The target was an ESAT-6-like protein from Eubacteriales, with the sequence: MNIGIKSDDVKTQAQQITGQAMQEYTELRSFLDTIVNSKLPELWQGAGAEAYITRYQELAPSFQAIQDLIQDIGTGLQQNATYYEEADQAASAANSGR

The starting design was a minibinder of 91 residues: MEKIVDNLFDLIAYYIRQQGLPTVERYLKEFKRKFKEALRKAKSEDEKNLAFIFMNQGAAEAIEALKKGDPKGAEEAFKEHIEELKEMFGL

In silico complex, binder last:
């Protein structure tokens, strides 16, 4: 069994995982925005609900932080795969001069 | 929706582990557990959607704190939203 990591496969999986996660979170955010803005005031009444909806709307930049995190994870996973590939090539080159 | 959230929690946990923050990860796991309990207790689609809203807010506040280098702020964000889930859903 090959124990080594194939960098291109890891990069591809990183892109698929984070790309899918970005699409899924964007769908979730859009759905929740709709519920908060158009449906929740109708279904949940009182000062507590109004304060919560106001707070939700103020967190829009923080929801962007989640989307930024997903992007950063994808970038970091691709960089890690590159580092392992470069280290492997360097080690392989040194051994081949044997 | 619930699968989307599971994937999101996995990514957040990965990020927290990369930072070496086991206490923050413990609160994330408790937050996920309370969110799942809230979904099970929800009596309508509107209540389920409210649980997703609480989850989204808690995750966003915690991630924003982590990106600022404030792991205590992330712990507090999870703790506050755990309590909100407990209060709203009778947990």

The site was an almost entirely helical, largely nonpolar surface of the target. Leu32, Ile35, Val36, Tyr52, Tyr56, Leu59, Phe63 and Ile66 offered aliphatic and aromatic contacts, while Glu24, Lys39, Arg55 and Asp72 offered charges. The binder laid its third helix along this surface, from Asp46 to Lys67, and its first helix covered a neighbouring strip that included target Tyr25, Leu28 and Ile73. Every structure here was computed, and every outcome came from comparing predicted interfaces, with nothing measured by experiment.

The F54E mutant came out ahead of the starting design in the prediction. Binder Phe54, in the third helix, had rested against target Tyr52, and the glutamate formed a hydrogen bond to the same residue. A tyrosine presents both a ring and a hydroxyl group, and from this position a polar partner appeared to suit it better than another ring. The mutation was carried forward.

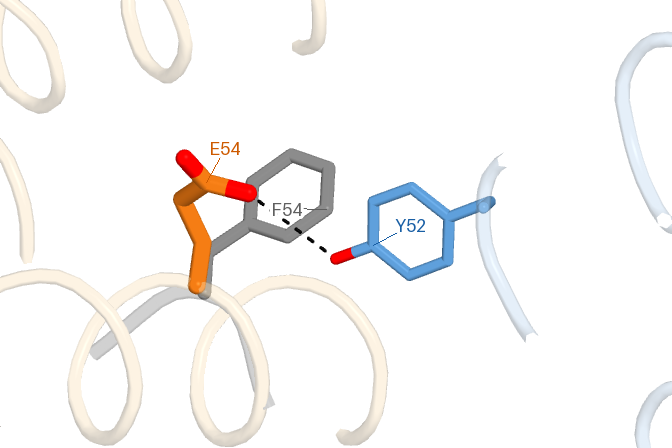
The F54E mutation beside target Tyr52, with the old side chain in gray, the new one in orange and the target residue in blue. Dashes in these pictures mark polar contacts in a single prediction; the text counts only contacts that most of the models share.

I4R/A60L fell far behind the best design so far. In the binder's first helix, Arg4 kept the isoleucine's contact with target Glu24 and added a salt bridge to Glu27. In the third helix, Ala60 had sat against target Ser62, Phe63 and Ile66, and the leucine reached Leu59 as well, but binder Ile53, Asn56 and Gln57 lost their respective contacts with target Tyr56, Tyr25 and Phe63. The larger side chain may have wedged the helices apart, although neither mutation was tested alone.

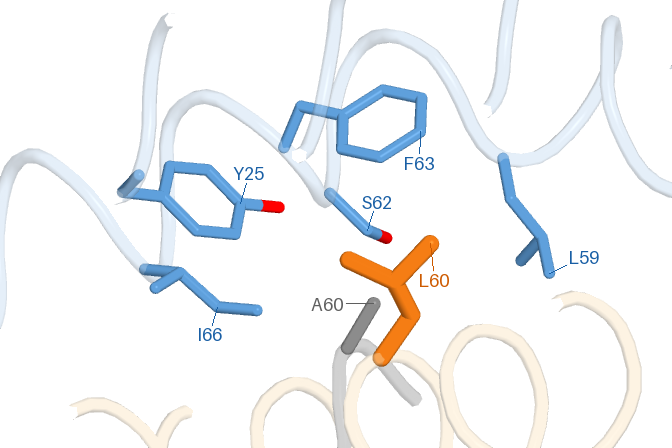
The A60L mutation among target Tyr25, Leu59, Ser62, Phe63 and Ile66.

With A60G, the design moved ahead in the prediction. Removing the methyl group cost binder residue 60 its contact with target Phe63 and left it only grazing Ser62 and Ile66. Lost contact does not itself explain a gain, and glycine usually destabilizes a helix, but the spare room may have let the surrounding residues settle more comfortably on the target. The best design so far now carried F54E/A60G.

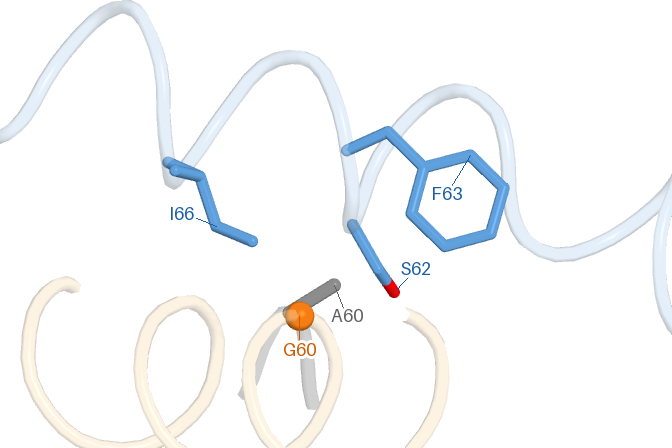
The A60G mutation opposite target Ser62, Phe63 and Ile66.

D46E came out far behind. At the beginning of the binder's third helix, Asp46 had formed a salt bridge with target Lys39 and lain against Leu43. Glutamate, with the same charge and one more methylene group, found no stable partner, and the binder shifted so that its Ile53 left target Leu32 and Ile35 and met Arg55. Negative charge alone was evidently insufficient, and the shorter reach of aspartate seemed to matter.

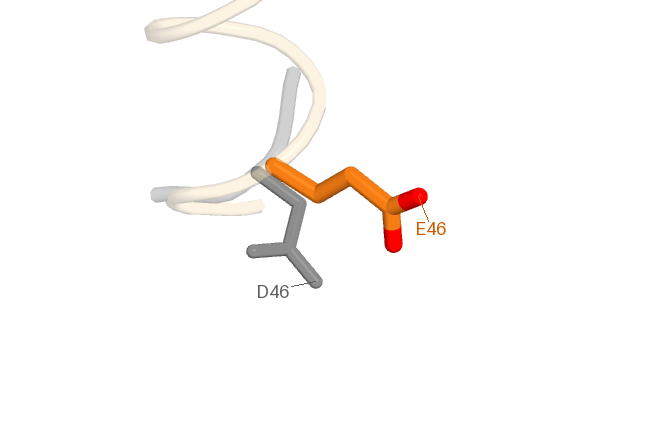
The D46E mutation, with the old binder laid onto the new pose and no target residue near enough to be drawn.

The prediction placed L11Y behind the best design so far. Leu11, in the binder's first helix, had made a nonpolar contact with target Ile73. The tyrosine instead lay against target Ala21 and hydrogen-bonded to Glu24, while binder Phe52 and Ile53 both lost touch with target Leu32. The new polar bond apparently did not repay the loss of aliphatic packing.

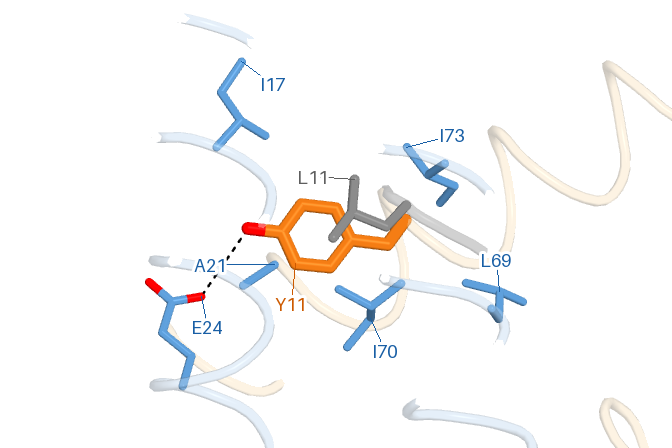
The L11Y mutation with target Ile17, Ala21, Glu24, Leu69, Ile70 and Ile73.

L50E trailed by a wide margin. Binder Leu50, in the third helix, had only brushed target Leu40 and Tyr52, whereas the glutamate formed a salt bridge with Arg55. At the same time binder Asn49 parted from target Phe31, and binder Ile53 from target Leu32 and Ile35. One reading is that the new charge pair drew the helix away from its hydrophobic seat, so that an interaction attractive in isolation cost more than it supplied.

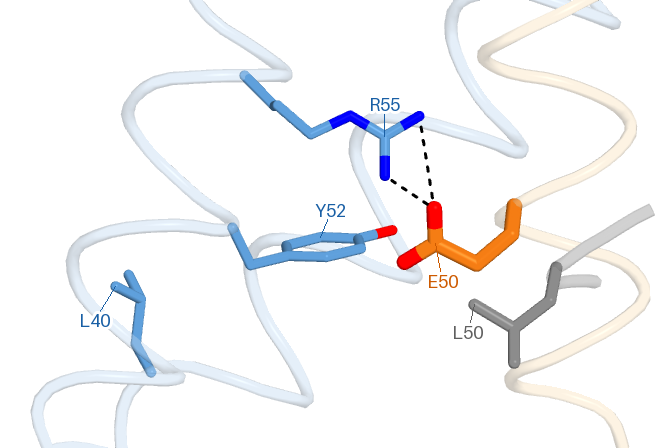
The L50E mutation near target Leu40, Tyr52 and Arg55.

The N49D mutant came out behind in the prediction. Asn49 of the binder's third helix had lain against target Phe31 and Ile35; aspartate kept Ile35, gave up Phe31 and paired with Lys39. Binder Phe52 and Ile53 also lost target Leu32. A carboxylate is harder to strip of water than an amide, which may explain why the neutral residue fared better beside these nonpolar side chains.

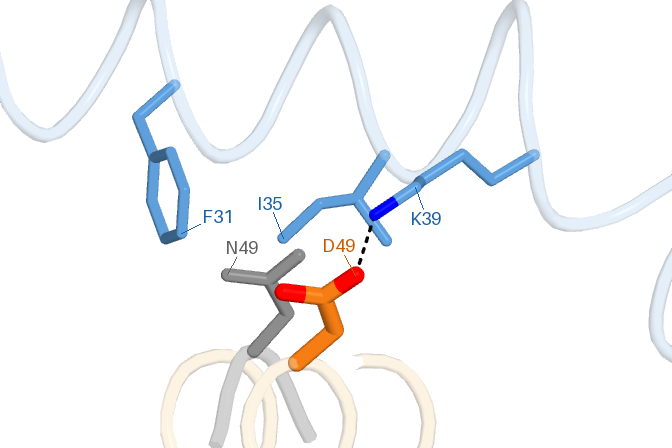
The N49D mutation beside target Phe31, Ile35 and Lys39.

D46Y left the design far behind the best so far. The binder's new tyrosine leaned on target Tyr52, in place of the aspartate's salt bridge to Lys39 and contact with Leu43. The pose changed too, with binder Asn49 moving from target Phe31 to Tyr52. Taken with the glutamate mutant, this suggested that Asp46 helped to hold the end of the third helix in position.

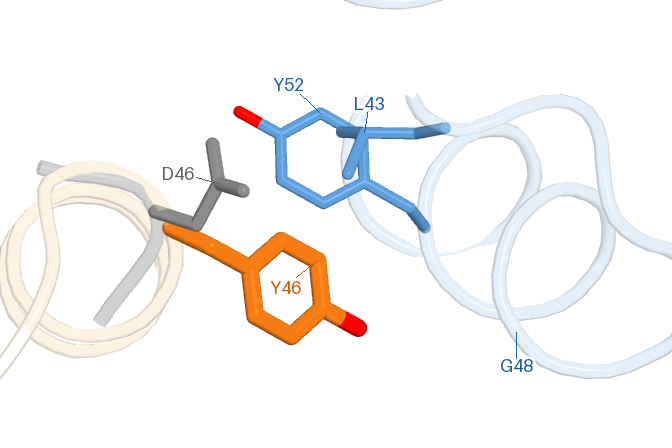
The D46Y mutation with target Leu43, Gly48 and Tyr52, the old binder laid onto the new pose.

For N7F/D46P, the prediction was far behind the best design so far. The mutations removed the side chain of binder Asn7, which had hydrogen-bonded to target Glu24, and that of binder Asp46, which had paired with target Lys39. The complex could not be modelled reliably, so no new contacts could be assigned. The result agreed with the other replacements of Asp46, but the share of each mutation remained unknown.

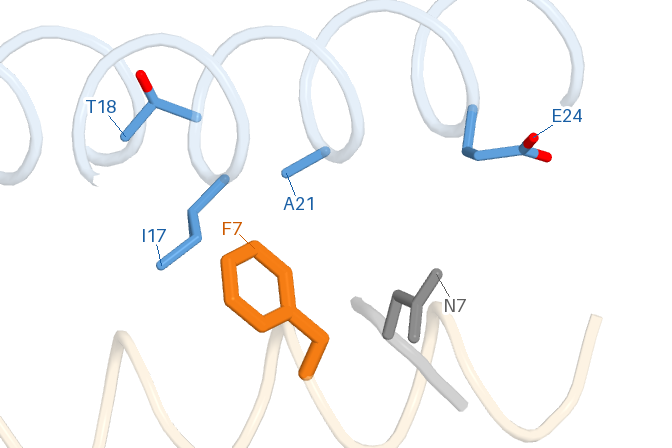
The N7F mutation with target Ile17, Thr18, Ala21 and Glu24.

E64R came out about level and was not retained. Glu64, late in the binder's third helix, had hydrogen-bonded to target Ser62, and the arginine lay along Pro61, Ser62 and Ala65 without that bond. None of these target residues is charged, which may be why a long side chain of either sign was tolerated.

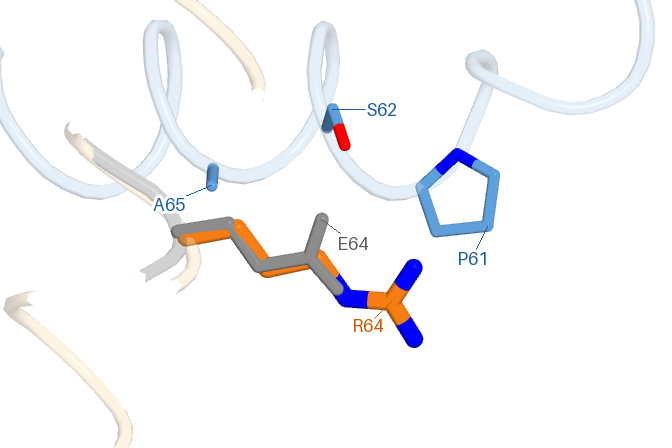
The E64R mutation next to target Pro61, Ser62 and Ala65.

G60Y dropped far behind in the prediction. Where the binder's glycine had scarcely met target Ser62 and Ile66, the tyrosine pressed against Pro61, Ser62 and Ala65. Farther off, binder Ile4, Asn49 and Phe52 lost their respective contacts with target Leu28, Phe31 and Leu32. With glycine ahead of alanine, and the mutants containing leucine or tyrosine far behind, the simplest inference was that the helices approached too closely here to admit bulk.

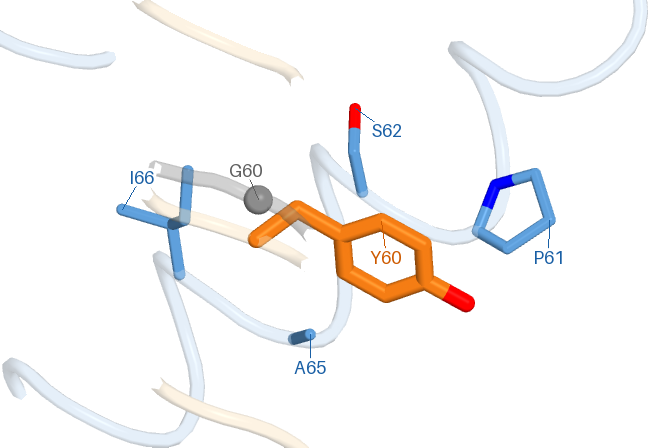
The G60Y mutation opposite target Pro61, Ser62, Ala65 and Ile66.

The double mutant L8F/E64A finished far behind. In the binder's first helix, Phe8 kept the leucine's contact with target Tyr25 and extended to Ile66. In the third, Ala64 lost the hydrogen bond to target Ser62 and only skimmed Ala65. Binder Ile4, Asn49 and Phe52 were again parted from target Leu28, Phe31 and Leu32. Crowding by the ring, the loss of a long side chain at position 64, or both could have been responsible.

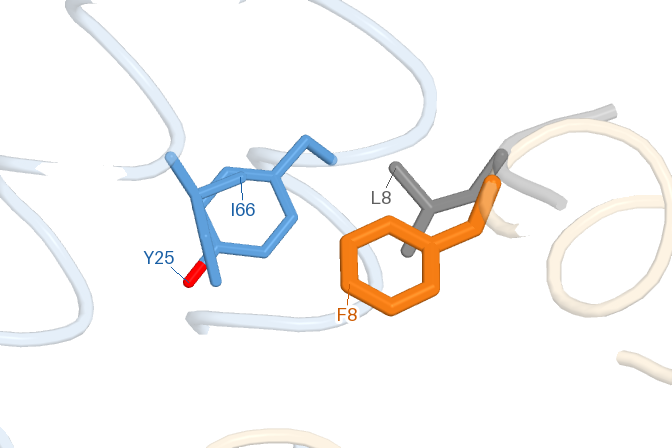
The L8F mutation with target Tyr25 and Ile66.

A59Q made no appreciable difference in the prediction, and alanine was kept. Both side chains at this position of the binder's third helix made only glancing contact with target Ile66, so the position seemed to contribute little. The hydrogen bond from binder Asn7 to target Glu24 disappeared without evident cost.

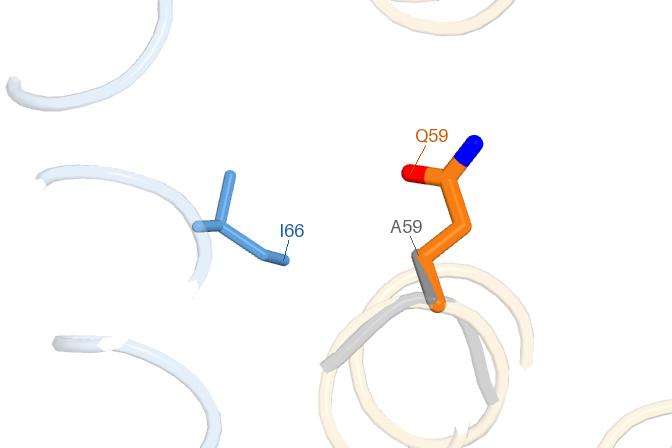
The A59Q mutation near target Ile66.

The E61Q mutant ran roughly even with the best design so far and was set aside. Binder Glu61 had formed a salt bridge with target Arg55 and rested on Leu59. Glutamine, of nearly the same shape, kept the Leu59 contact and hydrogen-bonded to Arg55. A neutral polar partner for the arginine thus appeared to serve about as well as a charged one.

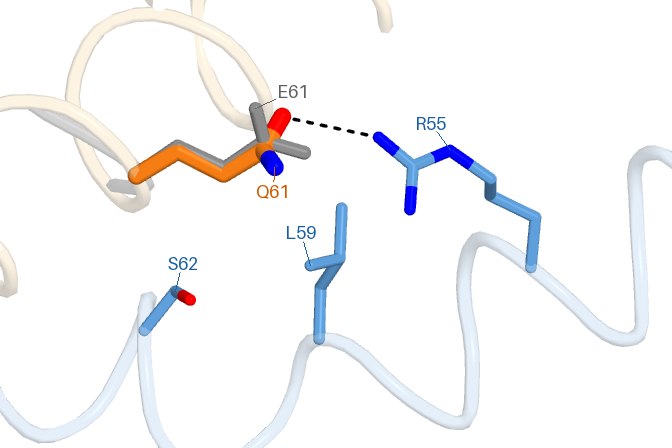
The E61Q mutation with target Arg55, Leu59 and Ser62.

I53Y/K67H came out far behind. Binder Ile53 had nestled among target Leu32, Ile35, Val36, Tyr52 and Tyr56. The tyrosine hydrogen-bonded to the backbone of Leu32, but exchanged Ile35 and Tyr56 for Arg55 and Leu59. Farther along the helix, binder His67 kept the contact with target Ala65, added Asp68 and replaced the lysine's salt bridge to Asp72 with a hydrogen bond. A poorer fit in the hydrophobic patch and a weaker charge pair were both plausible causes, and this mutant could not separate them.

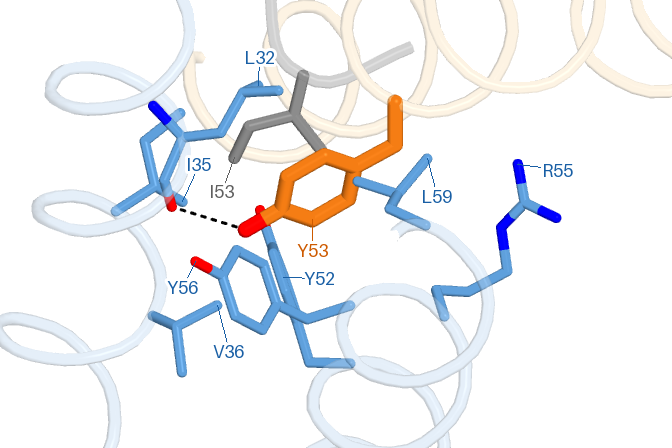
The I53Y mutation among target Leu32, Ile35, Val36, Tyr52, Arg55, Tyr56 and Leu59.

The prediction put N56D/E64K far behind the best design so far. Binder Asp56 preserved the asparagine's hydrogen bond to target Tyr25 and its contacts with Leu32 and Phe63, and added a salt bridge to Arg29. Binder Lys64 lay against target Pro61 and Ser62 without the former hydrogen bond, and binder Phe52 and Ile53 lost target Leu32. Since arginine had been tolerated at position 64, suspicion fell more on the new charge amid nonpolar residues at position 56, though N56D was never tested alone.

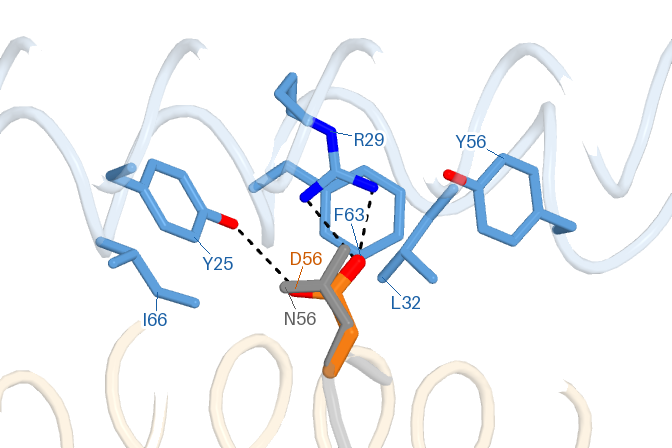
The N56D mutation among target Tyr25, Arg29, Leu32, Tyr56, Phe63 and Ile66.

Q57M/K67R came out ahead in the prediction, and both mutations were kept. Binder Gln57 had hydrogen-bonded to target Tyr52 and touched Tyr56 and Leu59. Methionine gave up that bond and fitted among Tyr52, Arg55, Tyr56, Leu59 and Phe63, a largely aromatic setting that suits a flexible, sulfur-containing side chain. Binder Arg67 retained the lysine's contact with target Ala65 and salt bridge to Asp72, and also reached Asp68. Either mutation, or both, may have supplied the gain.

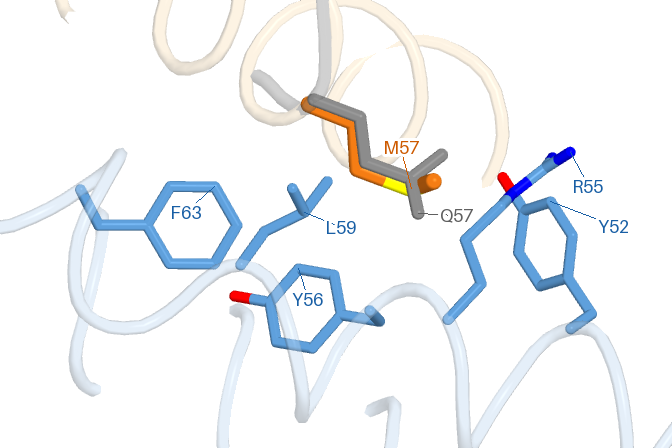
The Q57M mutation among target Tyr52, Arg55, Tyr56, Leu59 and Phe63.

The best design overall carried F54E/Q57M/A60G/K67R and came out far ahead of the start, with a confidently predicted interface. Its sequence was: MEKIVDNLFDLIAYYIRQQGLPTVERYLKEFKRKFKEALRKAKSEDEKNLAFIEMNMGAGEAIEALRKGDPKGAEEAFKEHIEELKEMFGL

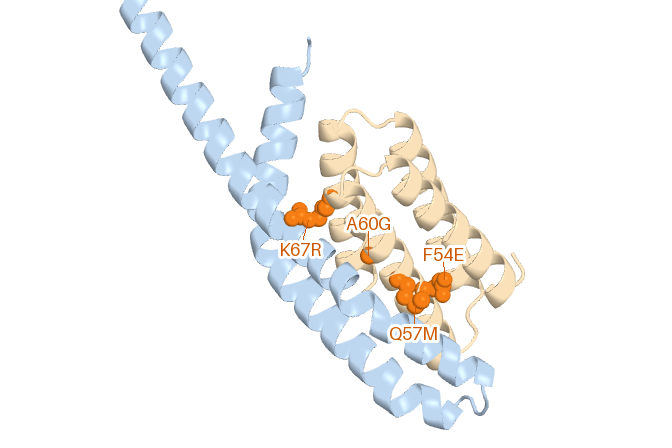
The whole final complex, with the target in pale blue, the binder in pale orange and the side chains that differ from the start as orange spheres.

Against this target, the predictions favored a binder whose third helix lay close along the nonpolar surface. Its centre was carried by hydrophobic Leu50, Phe52, Ile53, Met57 and Ile63, with neutral asparagines at positions 49 and 56 and glycine at position 60. Polar contacts completed the fit: aspartate at binder position 46 for target Lys39, glutamate at 54 for target Tyr52, and a long basic residue at 67 for target Asp72. In the first helix, leucines at positions 8 and 11 covered target Tyr25 and Ile73. Binder positions 59 and 61 tolerated glutamine, and 64 tolerated arginine.

The predictions disfavored replacing binder Asp46, adding bulk at position 60, placing tyrosine at 11, and introducing negative charge at 49 or 50. Less certainly, because the mutations came in pairs, they disfavored aspartate at 56 and aromatic rings at 8 and 53. New salt bridges and hydrogen bonds brought no net predicted benefit when the binder's Phe52 or Ile53 lost hold of the hydrophobic patch around target Leu32.